The target is MymaA.19257.a.B3, from Mycobacterium.

Target sequence: MAHHHHHHKLGERVSRTEMTDVTPAQLGETKVRVLNASGRGGQAADVAGALKDLGFTQPTAANDPVYADTRLDCQGQIRFGTAGQATAAAVWLVAPCTELFNDGRADDSVDLVLGTDFTTLAHNDDIDAVLSSLRPGATQPPDPTLIAKIHASSC

Starting nanobody, numbered sequentially along the chain: QVQLQESGGGLVQPGGSLRLSCAASGRISLFSILGWFRQAPGKGREFVASIAGARGNADYTDSVKGRFTISRDNAKNTMYLQMNNLKPEDTATYYCARAKEISRSRSPENYGHWGQGTQVTVSS

The predicted pose of the binder on its target:
């Protein structure tokens, strides 16, 4: 029961199977905020910088208002509304062990919330290949088989 | 396995310029962070510059800002350091390296796959 009451504030959990079928957004068309719920100062800024280096559009960093007085005891969460689900799918490629929540927001912004178990963004050859298809000038769509492989073997 | 090799060092007068190259054997991901470090005798390796991402976002130590430019040619698998307005304090062995992670760091321990170094000497 540990985190059950926070799920109601965060809306509906999205299944990994459902999210695997969402085509990730182009990285240059994303609106991402990194929120610190880990208790480690500066971590959100470092992760936002890493997302920017990968090609995400101007990510920002702040403390998480939901976990302002406590810590999130997991890897993290991705919070989004239906309009932002493609951006959430892109973030999920590099944070594949996070929980996914549709919080009912109307805009296409996405929050990546860092928990106490978060270490670094995930990166490997499969992730690199999918990210390359999400850059300006890519000629091939993201490969759904690679996306499924990324999420079948992580966590 | 990636191996890195520096070239382009030499002896130059103060105010002069050099261009260092770092050639990689083997494929380096577009998303890898590549960096230049330098080491003067009796000192540890000091961060000079790094370049990350497909857009070539660069980071520089303060003492080289405006004088040094890091760049990367992914088609040639090569990174460059253009060094202008060189000063005697720039004298060092310069090393190229690849970061272990996709998060930026100025700390040498967060870099692996080091080159052998190339000497830059700035003297009149």
């Amino acid at each position: 029961m540990a985190h059950h009451h926070h799920h109601h504030k965060l809306g509906e959990r999205v299944s990994r199977t459902e999210m695997t079928d969402v085509t990730p957004a182009q990285l240059g068309e994303t609106k991402v905020r990194v929120l610190n719920a880990s208790g480690r100062g500066g971590q959100a800024a470092d992760v936002a910088g890493a997302l920017k280096d990968l090609g995400f559009t101007q990510p920002t960093a702040a403390n998480d208002p939901v976990y302002a007085d406590t810590r999130l005891d997991c890897q993290g969460q991705i919070r989004f509304g239906t309009a932002g689900q493609a951006t959430a799918a892109a973030v999920w490629l590099v944070a594949p062990c996070t929980e996914l929540f549709n919080d009912g927001r109307a805009d296409d912004s996405v929050d990546l919330v860092l928990g106490t178990d978060f270490t670094t963004l995930a990166h490997n050859d499969d992730i690199d290949a999918v990210l390359s298809s999400l850059r300006p000038g890519a000629t091939q769509p993201p490969d759904p088989t690679l996306i499924a492989k990324i999420h079948a073997s992580s966590c | 396995q990636v191996q890195l090799q520096e070239s382009g060092g030499g002896l130059v007068q103060p105010g002069g310029s050099l261009r260092l190259s770092c050639a990689a054997s083997g494929r380096i991901s577009l998303f890898s962070i590549l960096g230049w470090f330098r080491q003067a005798p009796g000192k540890g390796r000091e961060f000079v510059a790094s370049i990350a991402g497909a857009r070539g976002n660069a980071d520089y130590t303060d003492s080289v800002k405006g004088r040094f430019t890091i760049s990367r040619d992914n088609a040639k698998n090569t990174m460059y350091l253009q060094m202008n307005n060189l000063k005697p304090e720039d004298t060092a062995t310069y090393y190229c390296a690849r970061a272990k992670e996709i998060s930026r760091s100025r700390s040498p321990e967060n870099y692996g796959h080091w080159g052998q170094g190339t000497q830059v000497t700035v003297s009149s």

All structures and binding changes here come from computational predictions of each variant's interface, not from measurements.

## Trial 1

The binder receives F31->I in CDR1 and R104->A in CDR3. Neither original residue has known partners, since the starting design cannot be placed reliably on the target. The pair is predicted to be harmful and is dropped. The variant's placement is also uncertain, so no contacts explain the result.

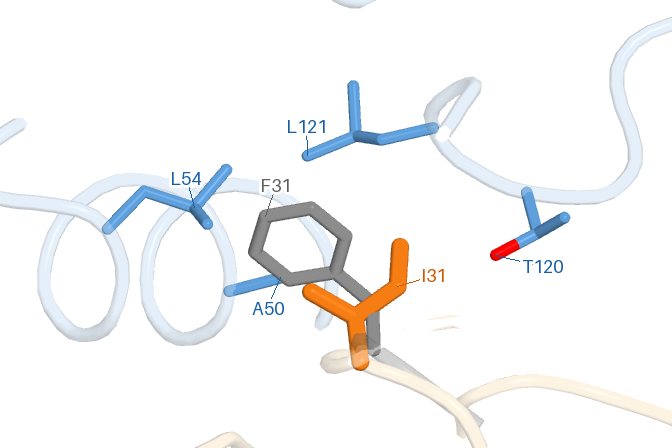
F31->I near target A50, L54, T120 and L121, with the old binder overlaid on the new pose (old side chain gray, new one orange, target residues blue). Throughout, dashed lines are the polar contacts of just the one model drawn; the text follows the consensus of the predictions, so the two can differ.

## Trial 2

R27->K (CDR1), A54->D (CDR2) and R104->W (CDR3) also replace residues without established contacts. The predicted effect is negative, and the starting design stays. No dependable binding mode emerges to suggest why.

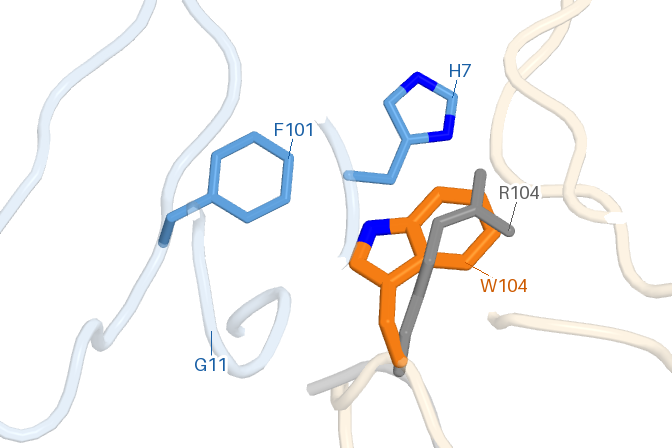
R104->W near target H7, G11 and F101, with the old binder overlaid on the new pose.

## Trial 3

F31->H and S103->E put a polar ring in CDR1 and an acid in CDR3, at positions with no known partners. Together they are predicted to be harmful and are discarded. The docking remains too uncertain to interpret.

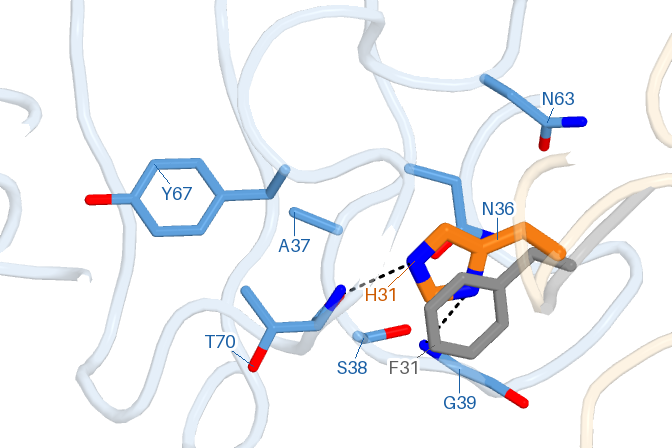
F31->H near target N36, S38, N63 and Y67, with the old binder overlaid on the new pose.

## Trial 4

F31->W enlarges the CDR1 ring, while I102->V shortens a CDR3 side chain. Neither old residue has a defined contact. The predicted effect is negative, so neither substitution is kept. Again, the binder finds no clear site.

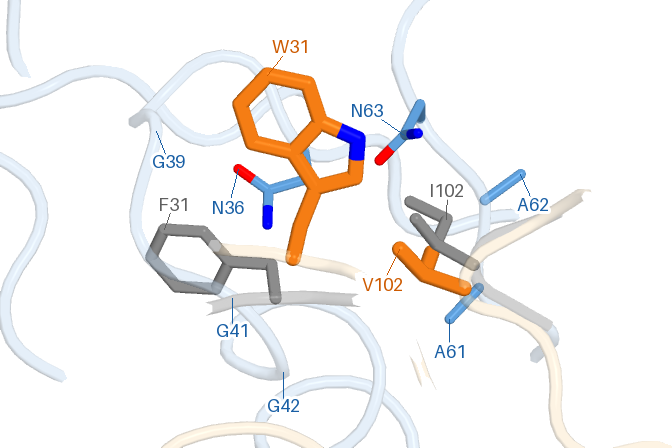
F31->W and I102->V near target N36, G39, G41 and N63, with the old binder overlaid on the new pose.

## Trial 5

F31->V, G53->V and A54->T bring β-branched side chains to CDR1 and CDR2, replacing residues whose partners are unknown. This set is predicted to be harmful, leaving the starting design as the current lead. There is no trustworthy interface from which to read a cause.

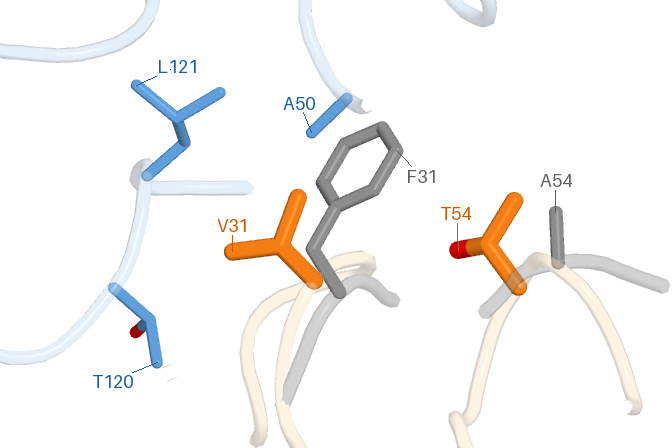
F31->V and A54->T near target A50, T120 and L121, with the old binder overlaid on the new pose.

## Trial 6

I102->Y replaces a CDR3 isoleucine that has no established contacts. The predicted effect is strongly positive, and this variant becomes the current lead.

The binder now adopts a defined position. Y102 rests against target L54, A122, H123 and I127 and hydrogen-bonds to target D128. Tyrosine probably suits this spot because its ring covers a largely hydrophobic patch while its hydroxyl can reach the neighboring carboxylate. Isoleucine offers neither the reach nor the polar group.

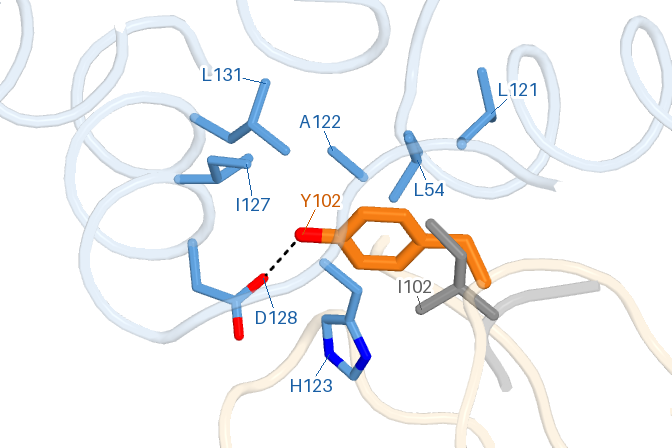
I102->Y among target L54, A122, H123, I127 and D128.

## Trial 7

R55->N changes a CDR2 arginine that lies against target G55. It is predicted to be harmless, with no real gain, so the current lead keeps R55.

N55 touches target D53 and hydrogen-bonds to both D53 and the K52 backbone. These bonds may only offset the lost contact and the cost of displacing water from polar groups.

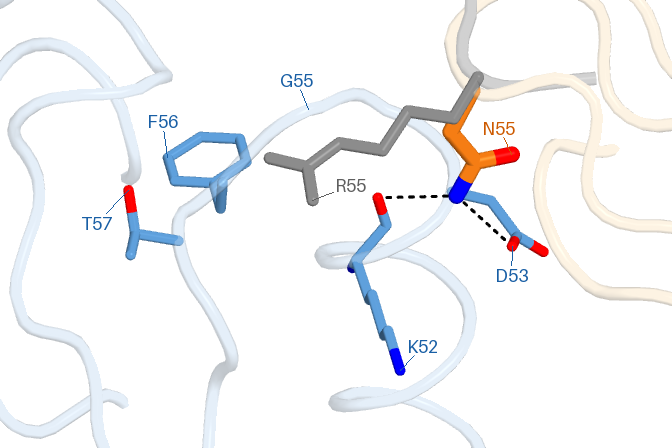
R55->N beside target K52, D53 and G55.

## Trial 8

A54->L in CDR2 is combined with Y102->I in CDR3. Binder A54 only grazes target D53, L54 and R135, whereas Y102 covers the patch around target L54 and I127 and bonds to D128. The combination is predicted to be very harmful and is set aside.

The defined binding mode disappears. Losing the tyrosine is the likely cause, given trial 6, though the leucine's own effect cannot be separated.

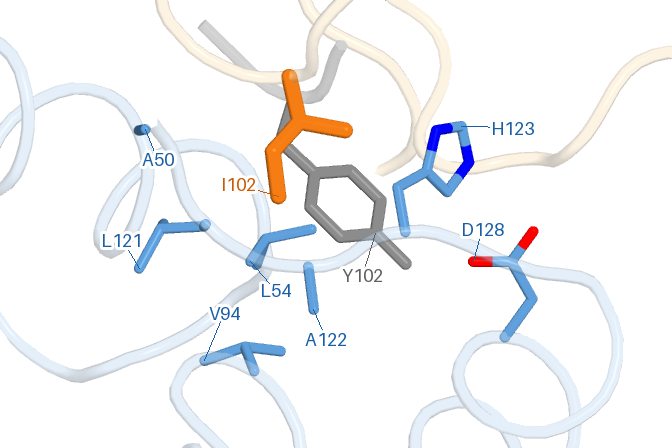
Y102->I among target L54, V94, L121, H123 and D128.

## Trial 9

A54->V and N57->R both fall in CDR2. A54 has only glancing contacts, and N57 hydrogen-bonds to target D53. The pair is predicted to be helpful and joins the current lead.

V54 leans on target R135 and forms a backbone-to-backbone hydrogen bond with D53. R57 makes a salt bridge to D53, while binder R104 loses its own. A snugger CDR2 and a better-placed positive charge could each contribute.

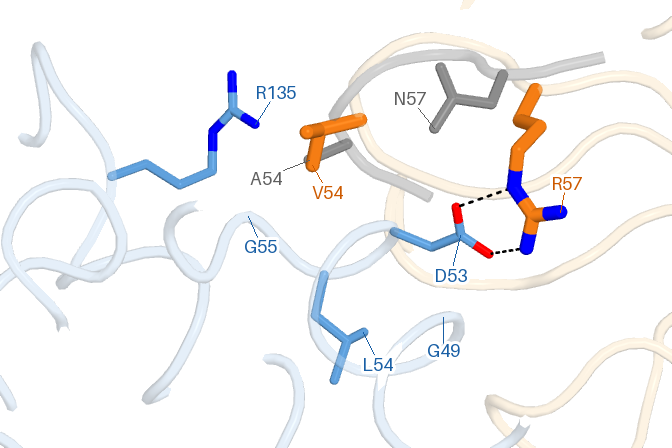
A54->V and N57->R near target D53, L54 and R135.

## Trial 10

S32->R in CDR1 and R55->S in CDR2 replace residues that have no persistent target contact in the current lead. The predicted effect is positive, and both are carried forward.

R32 forms a salt bridge with target D128, and S55 nestles against D53 and hydrogen-bonds to it. Binder E101 gains contact with target H123, while V54 loses its backbone bond. The new charge pair is a plausible source of the gain, especially as a similar bond to D53 brought no benefit in trial 7, but neither substitution is tested alone.

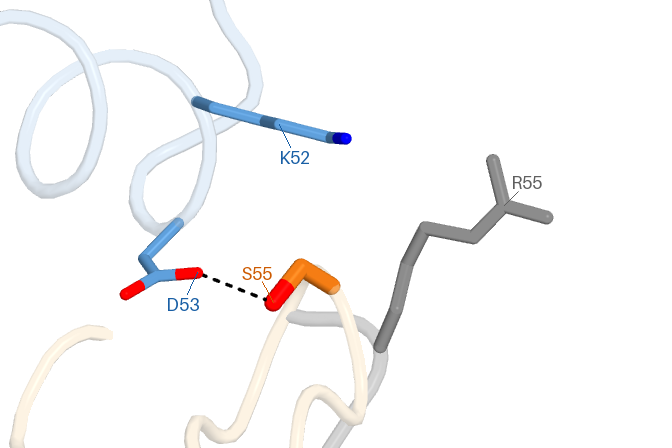
R55->S beside target K52 and D53.

## Trial 11

F31->L and Y102->F alter CDR1 and CDR3. F31 touches target L54, D128, L131, S132 and R135, while Y102 sits against L54, H123 and I127 and bonds to D128. A large negative effect is predicted, and the current lead stands.

F102 extends its contacts to target V94, L121 and L131 but cannot make the hydrogen bond. L31 no longer reaches L54 or R135. Binder S29 also loses a bond to D128, and L30 parts from R135. The extra hydrophobic contact apparently cannot make up for the missing hydroxyl, the reduced CDR1 coverage, or both.

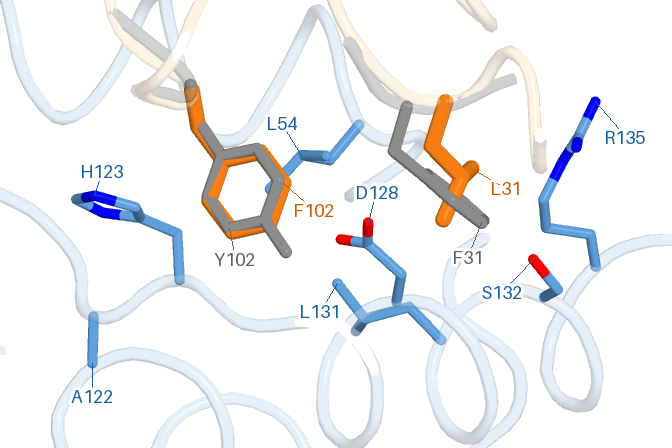
Y102->F and F31->L among target L54, H123, D128, L131 and R135.

## Trial 12

This trial makes L30->I and F31->M in CDR1, plus G112->D in CDR3. L30 touches target R135, F31 spans the surface from L54 to R135, and G112 has no lasting contact. The set is predicted to be helpful and enters the current lead.

I30 stays against R135. M31 keeps L54, L131 and S132 but gives up D128 and R135, and D112 stays off the target. Binder R32 settles against D128, S55 adds a backbone bond to D53, and Y102 reaches L121, although S29 loses its bond to D128. Flexible methionine may let its neighbors seat better, but the contacts do not single out a cause.

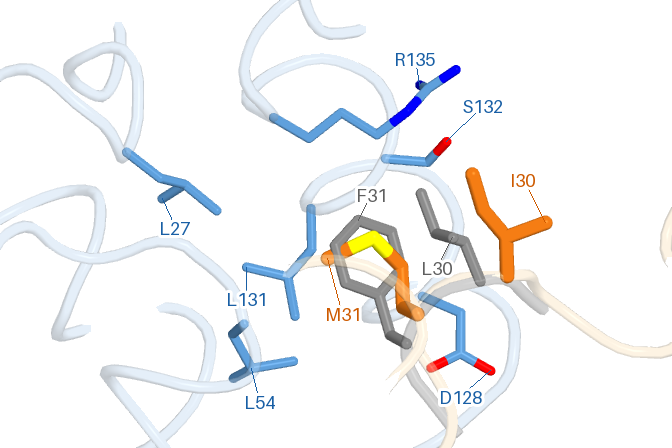
F31->M and L30->I near target L54, L131, S132 and R135.

## Trial 13

E101->T and Y102->R change adjacent CDR3 residues. E101 touches target T120 and H123 and hydrogen-bonds to T120, while Y102 fills the hydrophobic patch and bonds to D128. They are predicted to be strongly harmful and are not retained.

T101 loses the hydrogen bond. R102 makes a salt bridge to D128 and bonds to the A122 backbone, but leaves V94, I127 and L131. This suggests that engaging D128 is insufficient without filling the patch, though T101 may share the blame.

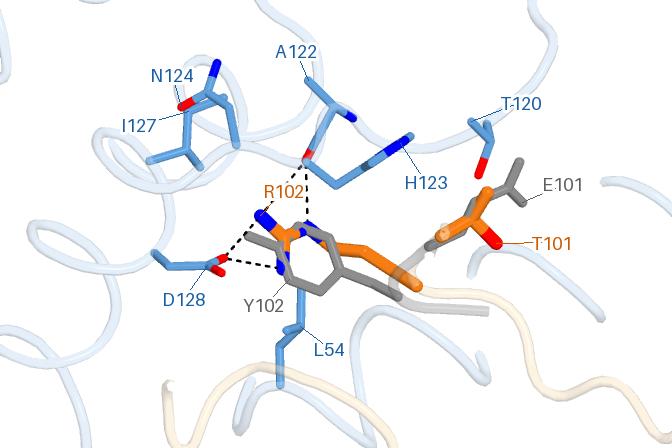
Y102->R and E101->T near target L54, T120, A122, I127 and D128.

## Trial 14

R32->M and R57->K replace the CDR1 and CDR2 arginines that form salt bridges with target D128 and D53, respectively. The predicted effect is sharply negative, so the current lead keeps both arginines.

M32 touches H123 and D128 but has no charge, and K57 hardly reaches D53. Binder R104 resumes its salt bridge to D53, while M31 loses S132 and E101 loses H123. The broken charge pairs probably account for the drop. Lysine is still positive, so arginine's length and broad guanidinium group may matter at 57.

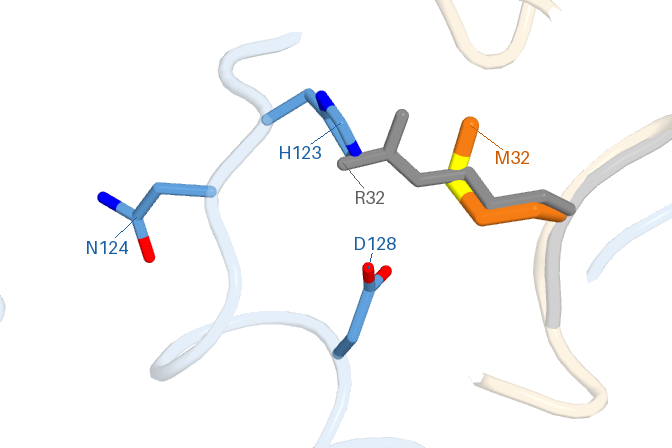
R32->M beside target H123, N124 and D128.

## Trial 15

M31->I is paired with E101->T. M31 contacts target L54, L131 and S132, and E101 bonds to T120 and touches H123. These substitutions are predicted to be harmful and are left out.

I31 loses target L54, as leucine did in trial 11, and T101 retains only H123. Binder Y102 slips off L121, while V54 gains target G55. Both new side chains are shorter and may fail to reach their predecessors' partners.

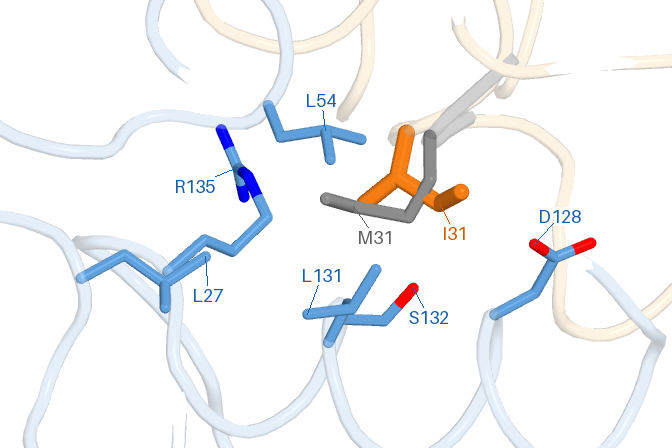
M31->I near target L54, L131 and S132.

## The final design

The best design is the one from trial 12, with a confident modelled interface and far better predicted binding than the start. It carries L30->I, F31->M, S32->R, A54->V, R55->S, N57->R, I102->Y and G112->D.

Final sequence: QVQLQESGGGLVQPGGSLRLSCAASGRISIMRILGWFRQAPGKGREFVASIAGVSGRADYTDSVKGRFTISRDNAKNTMYLQMNNLKPEDTATYYCARAKEYSRSRSPENYDHWGQGTQVTVSS

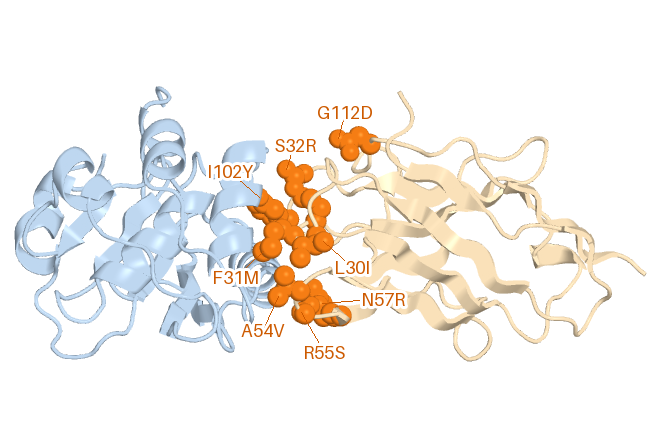
The final complex, with the target pale blue, the binder pale orange and the side chains that differ from the start as orange spheres.

## What the predictions favor

Above all, the predictions favor tyrosine at binder position 102, the only gain traced to a single substitution. It covers target L54, V94, L121, H123, I127 and L131 while hydrogen-bonding to D128.

The remaining preferences are inferred from combined substitutions. The target's helical aspartates suit arginines, with binder R32 facing D128 and R57 facing D53, supported by a small polar S55. Position 31 appears to need a hydrophobic side chain that reaches target L54 as well as L131 and S132, as methionine does. Glutamate at 101 engages the target loop at T120 and H123.

The predictions argue against isoleucine, phenylalanine or arginine at 102, shorter branched residues at 31 or 101, and replacing the two arginines with methionine and lysine.